A phenylalanine on one of the target's helices was the landmark of this site, with side chains from all three helices of the starting binder gathered around it. The target was a DUF2059 domain-containing protein from Kaistella, and the design was an 88-residue minibinder. Every structure and outcome here was computed, and none was measured in a lab.

Target sequence: MKTALFLLFIAFSNFFSAQISGKDTFEKIKSEAAKYVIDTTAVPEDRLTQEIRKLRAAKGGFNINEVLLFKIGEDKAKGEITAAEAEKAEQYITSGDGKRSLDNAVIWIYRKHFTLSEIKKITRFYQSSAGQKMAENFSVIILESTVAAEKIMGKLKKGK

Starting binder: ENEYMDKLRKRLDSIRRALEDPGVSPSERRKAYKAGSDLLETVLVLVQIAMASSSSSSFSEESKASLKELLEDAFRLLIKFADKIRKE

Predicted starting complex, target first:
């Protein structure tokens, strides 16, 4: 059961990852990314920026800083960077210029994809009771859907 | 060996204690459930990164195994309390 759940999750993750990952796909993404400049400069302190911050606070979700910190920890544990280099990287992304640059970059990305009107609608959704339920249950719904898919494939094998 | 693996595990343990404490208010239990959902989402991203690596620079096998266990434990915890949160 534990192994089957993990393997089914891997199958779904690989399905979504197959569009953008794998060695050949990863090298292609790196090549395309070299053409793009991610803006990390100070954001305009306007209504749109303020509303994006409200949206992010209301929605929550995964913590990109924890993901980056985990990756730094992996590099350190494998000896690819020193403890001093890891500490410098950790301080960079959790405080000071690195943290500001990451926060700015995320806000610029939202500003590229959404208008003020759209952000206001999304913010109102996540502030509502239904929006909070969606935020609270998003990961569980994904994983329950994965389990359901495994059951359906099992029925197919048994002639159902 | 990855110190951040222990931090994620400790965060899950703190969330579990809050969910399992019969003395916490429904509001506090719901906040703990949300924190668990956010943690599960973070762990999902980490698993996807770990499984997408195709080179020798991927996550260690120890970290992949520990992330798998953490994912399973977090999911099981949330499922255990999903009905209680829904009814409250």
């Amino acid at each position: 059961m534990k192994t089957a759940l993990f393997l089914l999750f891997i199958a779904f993750s690989n399905f979504f990852s197959a569009q953008i990952s794998g060695k050949d796909t990863f090298e292609k993404i790196k090549s395309e990314a070299a053409k793009y400049v991610i803006d990390t400069t100070a954001v305009p302190e306007d209504r749109l920026t303020q509303e994006i911050r409200k949206l992010r606070a209301a929605k929550g979700g995964f913590n990109i800083n924890e993901v980056l910190l985990f990756k730094i920890g992996e590099d350190k544990a494998k000896g690819e960077i020193t403890a001093a280099e890891a500490e410098k990287a950790e301080q960079y992304i959790t405080s000071g210029d690195g943290k500001r640059s990451l926060d700015n970059a995320v806000i610029w990305i939202y500003r590229k994809h959404f208008t003020l009107s759209e952000i206001k609608k999304i913010t109102r959704f996540y502030q509502s009771s239904a929006g909070q339920k969606m935020a609270e249950n998003f990961s569980v719904i994904i994983l329950e859907s994965t389990v359901a898919a495994e059951k359906i494939m099992g029925k197919l094998k048994k002639g159902k | 060996e990855n110190e951040y693996m222990d931090k994620l595990r400790k965060r899950l343990d703190s969330i579990r204690r809050a969910l399992e404490d019969p003395g916490v208010s429904p509001s506090e239990r719901r906040k703990a459930y949300k924190a668990g959902s956010d943690l599960l989402e973070t762990v999902l991203v980490l698993v996807q990164i770990a499984m997408a690596s195709s080179s020798s620079s991927s996550f260690s096998e120890e970290s992949k195994a520990s992330l798998k266990e953490l994912l399973e434990d977090a999911f099981r915890l949330l499922i255990k309390f999903a009905d209680k949160i829904r009814k409250e």

That landmark was target Phe70. Below, residues belong to the binder unless marked as the target's.

## Step 1: positions 34, 38 and 63

Lys34 to Leu, Asp38 to Gln and Ser63 to Trp were strongly disfavored by the calculation. The original residues had hydrogen-bonded to the target's Lys59 backbone, Gly61 backbone and Glu74, respectively. Disturbing these polar links may have been costly, but the variant could not be placed reliably.

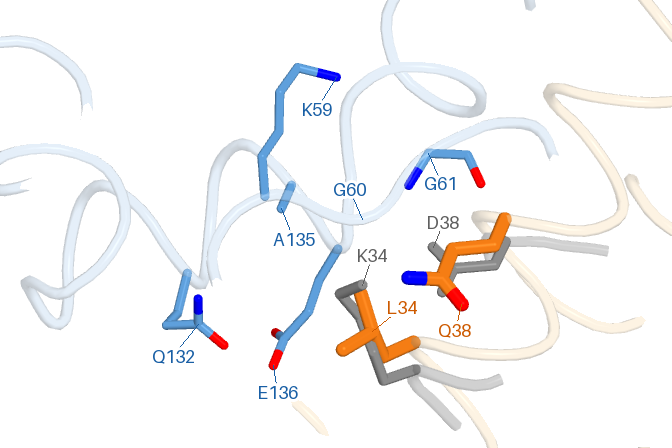
Lys34 to Leu and Asp38 to Gln near target Lys59, Gly61 and Glu136, with old side chains gray, new ones orange and target residues blue. Throughout, dashed lines are the polar contacts of just the one model drawn; only those that persist from model to model count as bonds in the text.

## Step 2: positions 68 and 82

Lys68 to Ile with Ala82 to Ser was predicted to be harmless, but offered no gain and was not kept. Isoleucine lay against target Phe6 as lysine had, and neither residue at 82 held a lasting contact.

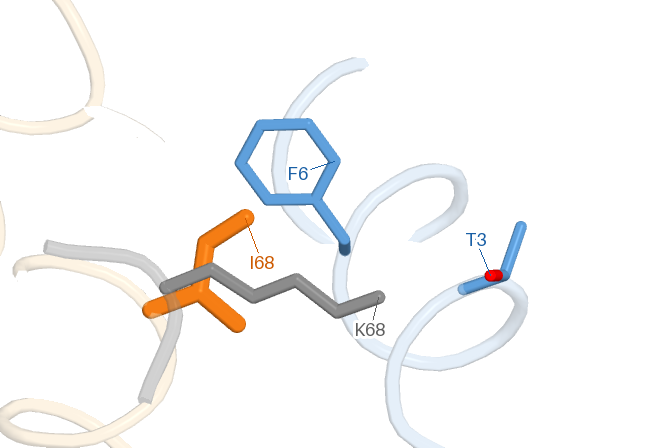
Lys68 to Ile beside target Thr3 and Phe6.

## Step 3: positions 33 and 46

Predicted affinity fell with Tyr33 to Arg and Leu46 to Glu. Arg33 preserved the hydrogen bond to target Asn137 but lost the ring's contact with target Glu136. Glu46 still sat against target Val67 and Phe70, probably a poor home for a charge. Either change could have been responsible.

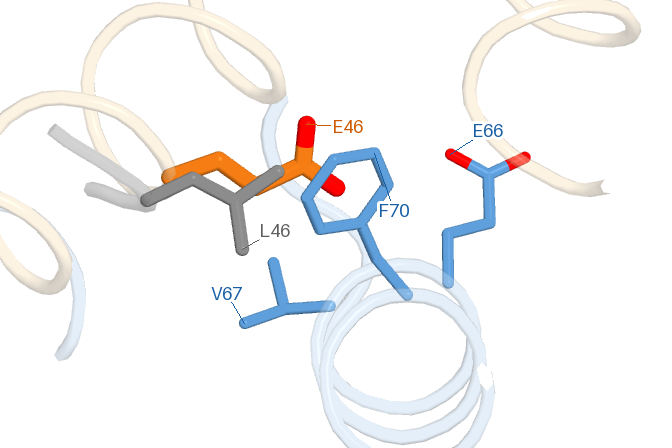
Leu46 to Glu near target Glu66, Val67 and Phe70.

## Step 4: positions 11 and 60

Arg11 to Leu plus Ser60 to Asn was predicted to destabilize the complex severely. Arg11, in helix 1, had formed a salt bridge with target Glu66, and loop residue Ser60 a backbone hydrogen bond to target Glu74. No trustworthy arrangement emerged, though leucine's inability to pair with an acid is one plausible cause.

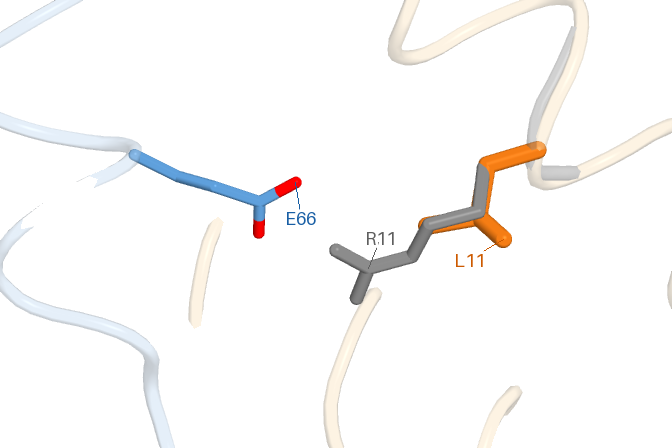
Arg11 to Leu by target Glu66, with the variant laid onto the earlier pose.

## Step 5: positions 34, 40 and 41

The calculation heavily disfavored Lys34 to Leu, Leu40 to Phe and Glu41 to Leu. Along helix 2, Leu40 had rested on target Ser139 and Leu143, while Lys34 and Glu41 bonded to the target backbone at Lys59 and Phe62. Leucine side chains cannot make those bonds, but the modelled complex was too uncertain to reveal the cause.

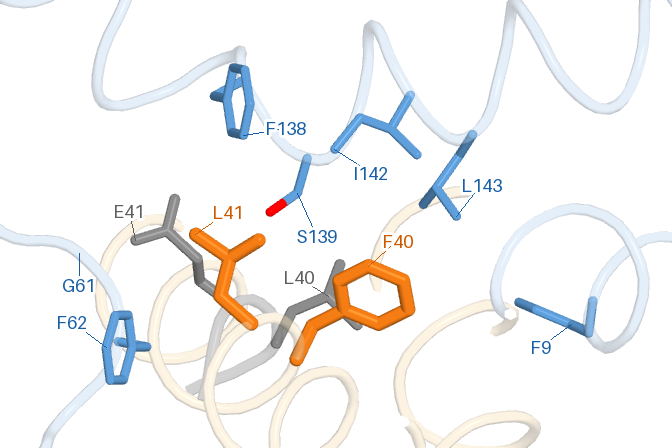
Glu41 to Leu and Leu40 to Phe among target Gly61, Phe62, Ser139 and Leu143.

## Step 6: positions 68 and 76

Lys68 to Glu and Arg76 to Tyr left predicted affinity about level, so the starting design remained the current lead. Tyr76 removed a positive charge near target Lys2 without finding a partner, and Glu68 only grazed target Thr3 and Phe6. This edge seemed to matter little.

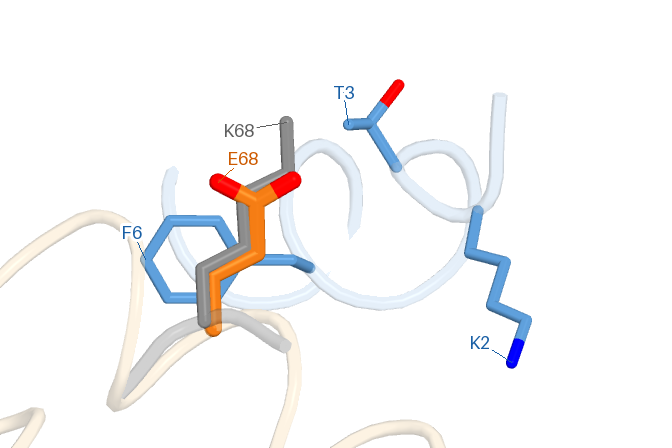
Lys68 to Glu near target Lys2, Thr3 and Phe6.

## Step 7: positions 57 and 79

Ser57 to Trp and Ile79 to Gln were predicted to be helpful, and both entered the current lead. Serine had only brushed target Lys78, whereas the large indole reached from the loop to target Val67, Leu68 and Lys71, plausibly covering nonpolar surface. In helix 3, Gln79 turned a packing contact with target Glu144 into a hydrogen bond, a more natural match for a carboxylate.

Helix 1 also changed partners: Glu3 left the like-charged target Glu90 for a salt bridge with target Lys76, and Tyr4 moved its hydrogen bond from target Glu90 to target Glu66. The gain could not be assigned to either change alone.

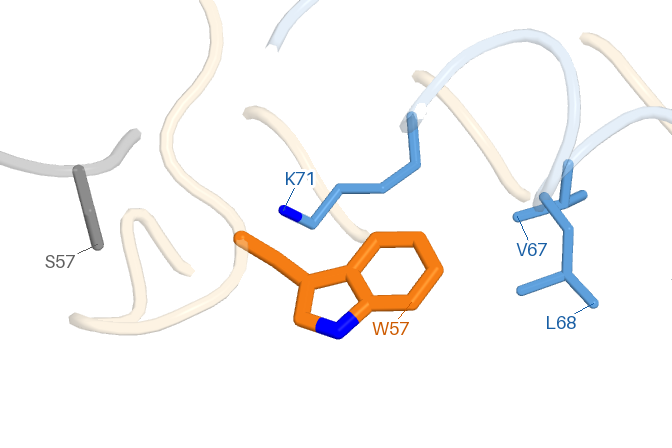
Ser57 to Trp with target Val67, Leu68 and Lys71, the old binder laid onto the new pose.

## Step 8: positions 30 and 41

The calculation was indifferent to Arg30 to Tyr and Glu41 to Tyr, and neither was retained. Tyr30 replaced a salt bridge to target Glu136 with a hydrogen bond. Tyr41 gave up the bond to the backbone of target Phe62 but reached target Phe138. Gains and losses may have cancelled.

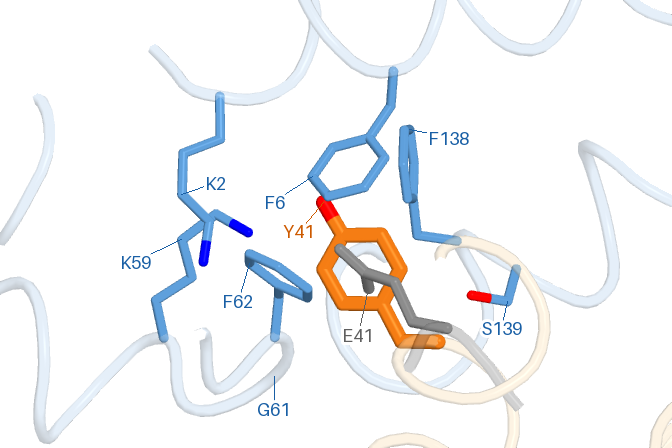
Glu41 to Tyr among target Gly61, Phe62 and Phe138.

## Step 9: positions 2, 38 and 60

Asn2 to Ala, Asp38 to Pro and Ser60 to Tyr were predicted to be very harmful. Asn2 had hydrogen-bonded to target Phe70 and Glu74, Asp38 to target Gly61, and Ser60 to target Glu74. Proline could also have distorted helix 2, although there was no dependable model to check.

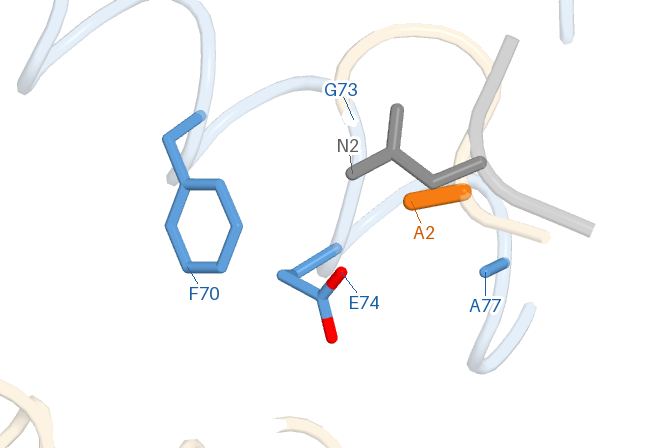
Asn2 to Ala beside target Phe70, Gly73 and Glu74.

## Step 10: positions 51 and 86

Met51 to Gln with Arg86 to Lys came out neutral in the calculation and was set aside. Met51's contact with target Phe9 disappeared, suggesting it was dispensable. Position 86 had no stable target partner either way.

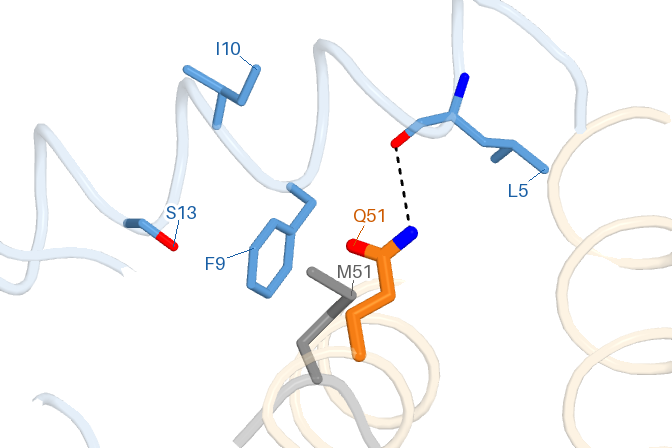
Met51 to Gln near target Phe9 and Ile10.

## Step 11: positions 33, 72 and 75

Together, Tyr33 to Trp, Glu72 to Val and Phe75 to Gln lowered predicted affinity. Trp33 stayed against target Glu136 but lacked tyrosine's hydrogen bond to target Asn137. Gln75 touched target Leu143 but no longer target Glu144. Position 72 had no lasting contact before or after, making the other changes likelier causes.

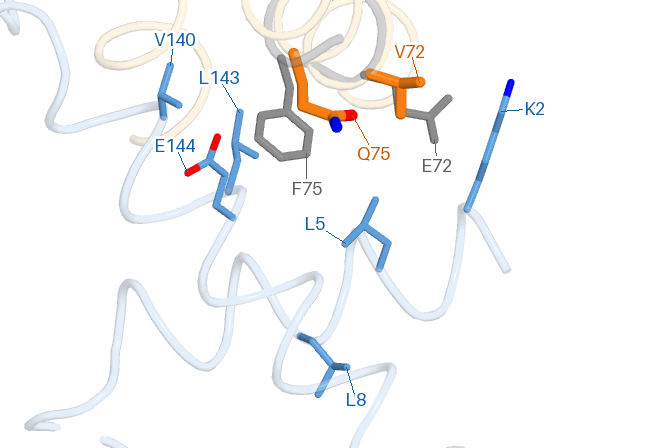
Phe75 to Gln and Glu72 to Val near target Lys2, Leu143 and Glu144.

## Step 12: positions 60 and 67

With Ser60 to Asp and Leu67 to Ala, predicted affinity fell sharply. The binder's placement became uncertain. Judging from the earlier structure, aspartate might have repelled target Glu74, and alanine might have left a gap where Leu67 had met target Phe70.

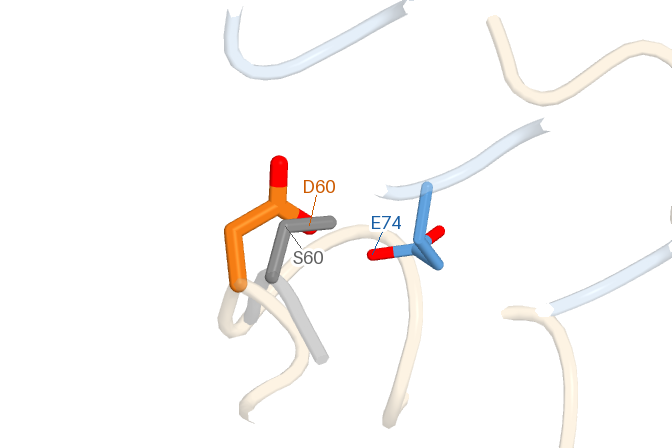
Ser60 to Asp by target Glu74, with the variant laid onto the earlier pose.

## Step 13: positions 44 and 82

Leu44 to Ile and Ala82 to Arg were predicted to stabilize the complex, and both joined the current lead. Leu44 had only skimmed target Ser139 and Leu143, while the differently branched isoleucine settled against them. Arg82 spanned a distance alanine could not, forming a salt bridge with target Glu144. Ser37 and Glu41 also gained contacts with target Ser139. Closer packing, charge pairing or both could explain the gain.

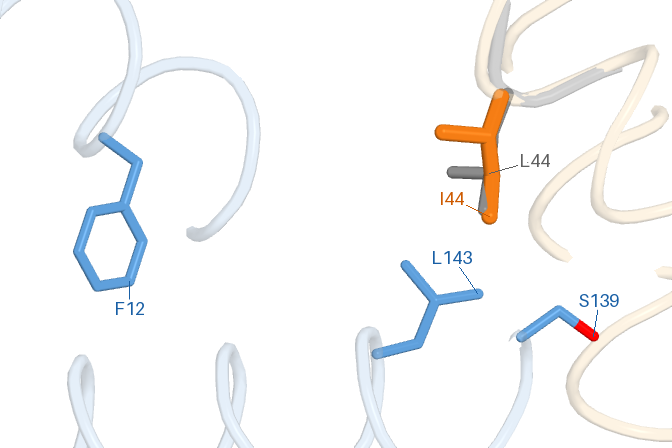
Leu44 to Ile with target Phe12, Ser139 and Leu143.

## Step 14: positions 56, 60 and 71

After Ser56 to Glu, Ser60 to Thr and Leu71 to Gln, predicted affinity rose, and all three were carried forward. Glu56 simply maintained a backbone hydrogen bond to target Lys71. Thr60 kept its backbone bond to target Glu74 and, larger by a methyl group, also leaned on target Lys78. Gln71 made fuller contact with target Leu143 than leucine had. Their separate contributions were not tested.

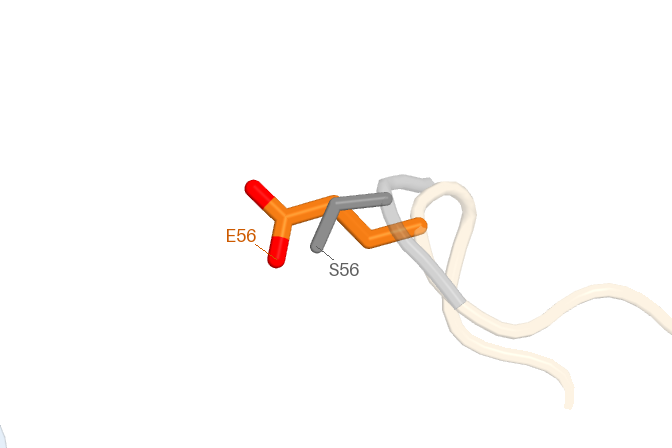
Ser56 to Glu, with no target residue close enough to be drawn.

## Step 15: positions 40, 52 and 67

Leu40 to Arg, Ala52 to Leu and Leu67 to Met were disfavored by a wide margin. Arg40 left target Ser139 and Leu143 for target Glu136, while Tyr33 lost its hold on target Glu136 and Asn137. A long, charged side chain may have disrupted that patch. Met67 still met target Phe70 and Leu52 reached target Val67, though neither can be cleared of blame.

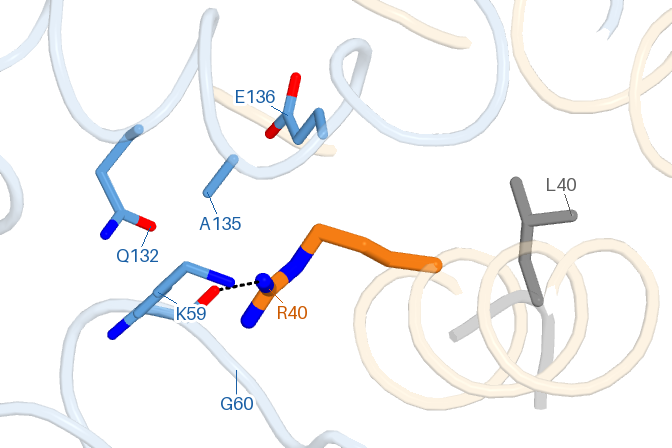
Leu40 to Arg near target Ala135 and Glu136, the old binder laid onto the new pose.

## Step 16: positions 11 and 38

Arg11 to Leu with Asp38 to Thr was predicted to be highly destabilizing. No convincing complex was modelled. The pair removed the charge facing target Glu66 and the carboxylate bonded to the backbone of target Gly61. Every variant at either position had fared badly, but always alongside other changes.

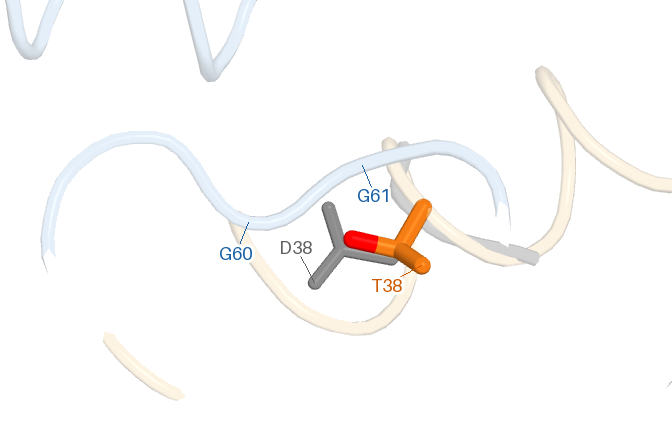
Asp38 to Thr beside target Gly60 and Gly61.

## Step 17: positions 67 and 82

Leu67 to Glu and Arg82 to Gln brought a steep fall in predicted affinity. Glu67 put a carboxylate against the ring of target Phe70, probably at a cost in lost hydration. Gln82 reduced the salt bridge with target Glu144 to a hydrogen bond, which may have added to the loss.

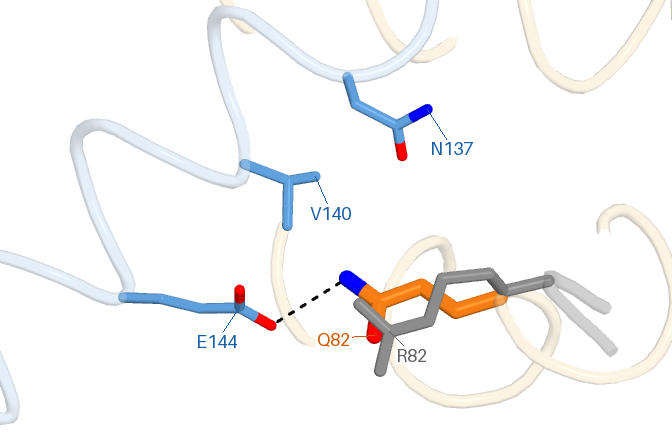
Arg82 to Gln near target Asn137, Val140 and Glu144.

## What the predictions favor

The best design came from step 14 and was strongly favored over the start. It carried Leu44 to Ile, Ser56 to Glu, Ser57 to Trp, Ser60 to Thr, Leu71 to Gln, Ile79 to Gln and Ala82 to Arg.

Final binder: ENEYMDKLRKRLDSIRRALEDPGVSPSERRKAYKAGSDLLETVIVLVQIAMASSSEWSFTEESKASLKELQEDAFRLLQKFRDKIRKE

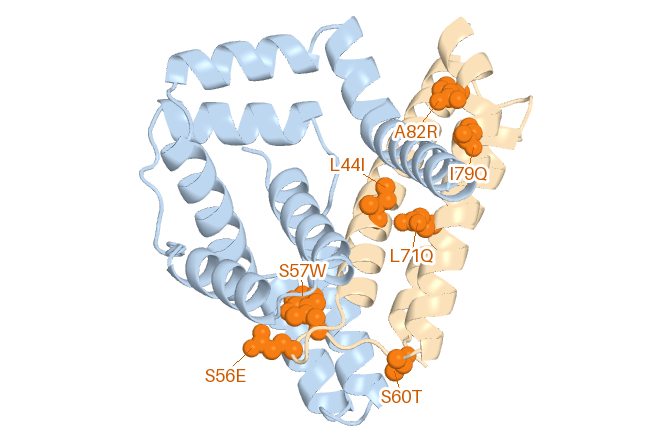
The final complex, with the target pale blue, the binder pale orange and side chains that differ from the start as orange spheres.

Since changes always came in groups, preferences at single positions are inferences. The predictions favor nonpolar side chains around target Phe70 (Tyr4, Met5, Leu8, Leu46, Phe59 and Leu67), a large aromatic at 57 over target Val67 and Leu68, and hydrophobic cover for target Leu143 from Leu40, Ile44 and Phe75.

They also favor partners for the target's acids: Arg11 for target Glu66, Asn2 and Ser63 for target Glu74, and Gln79 and Arg82 for target Glu144. Tyr33, Lys34 and Asp38 look worth preserving as hydrogen-bonding residues, with serine or threonine at 60. Positions 51, 68, 76 and 86 appear more forgiving. The things to avoid are charges at 40, 46 or 67, a smaller side chain at 67 or 75, and the loss of the polar anchors at 11 and 38.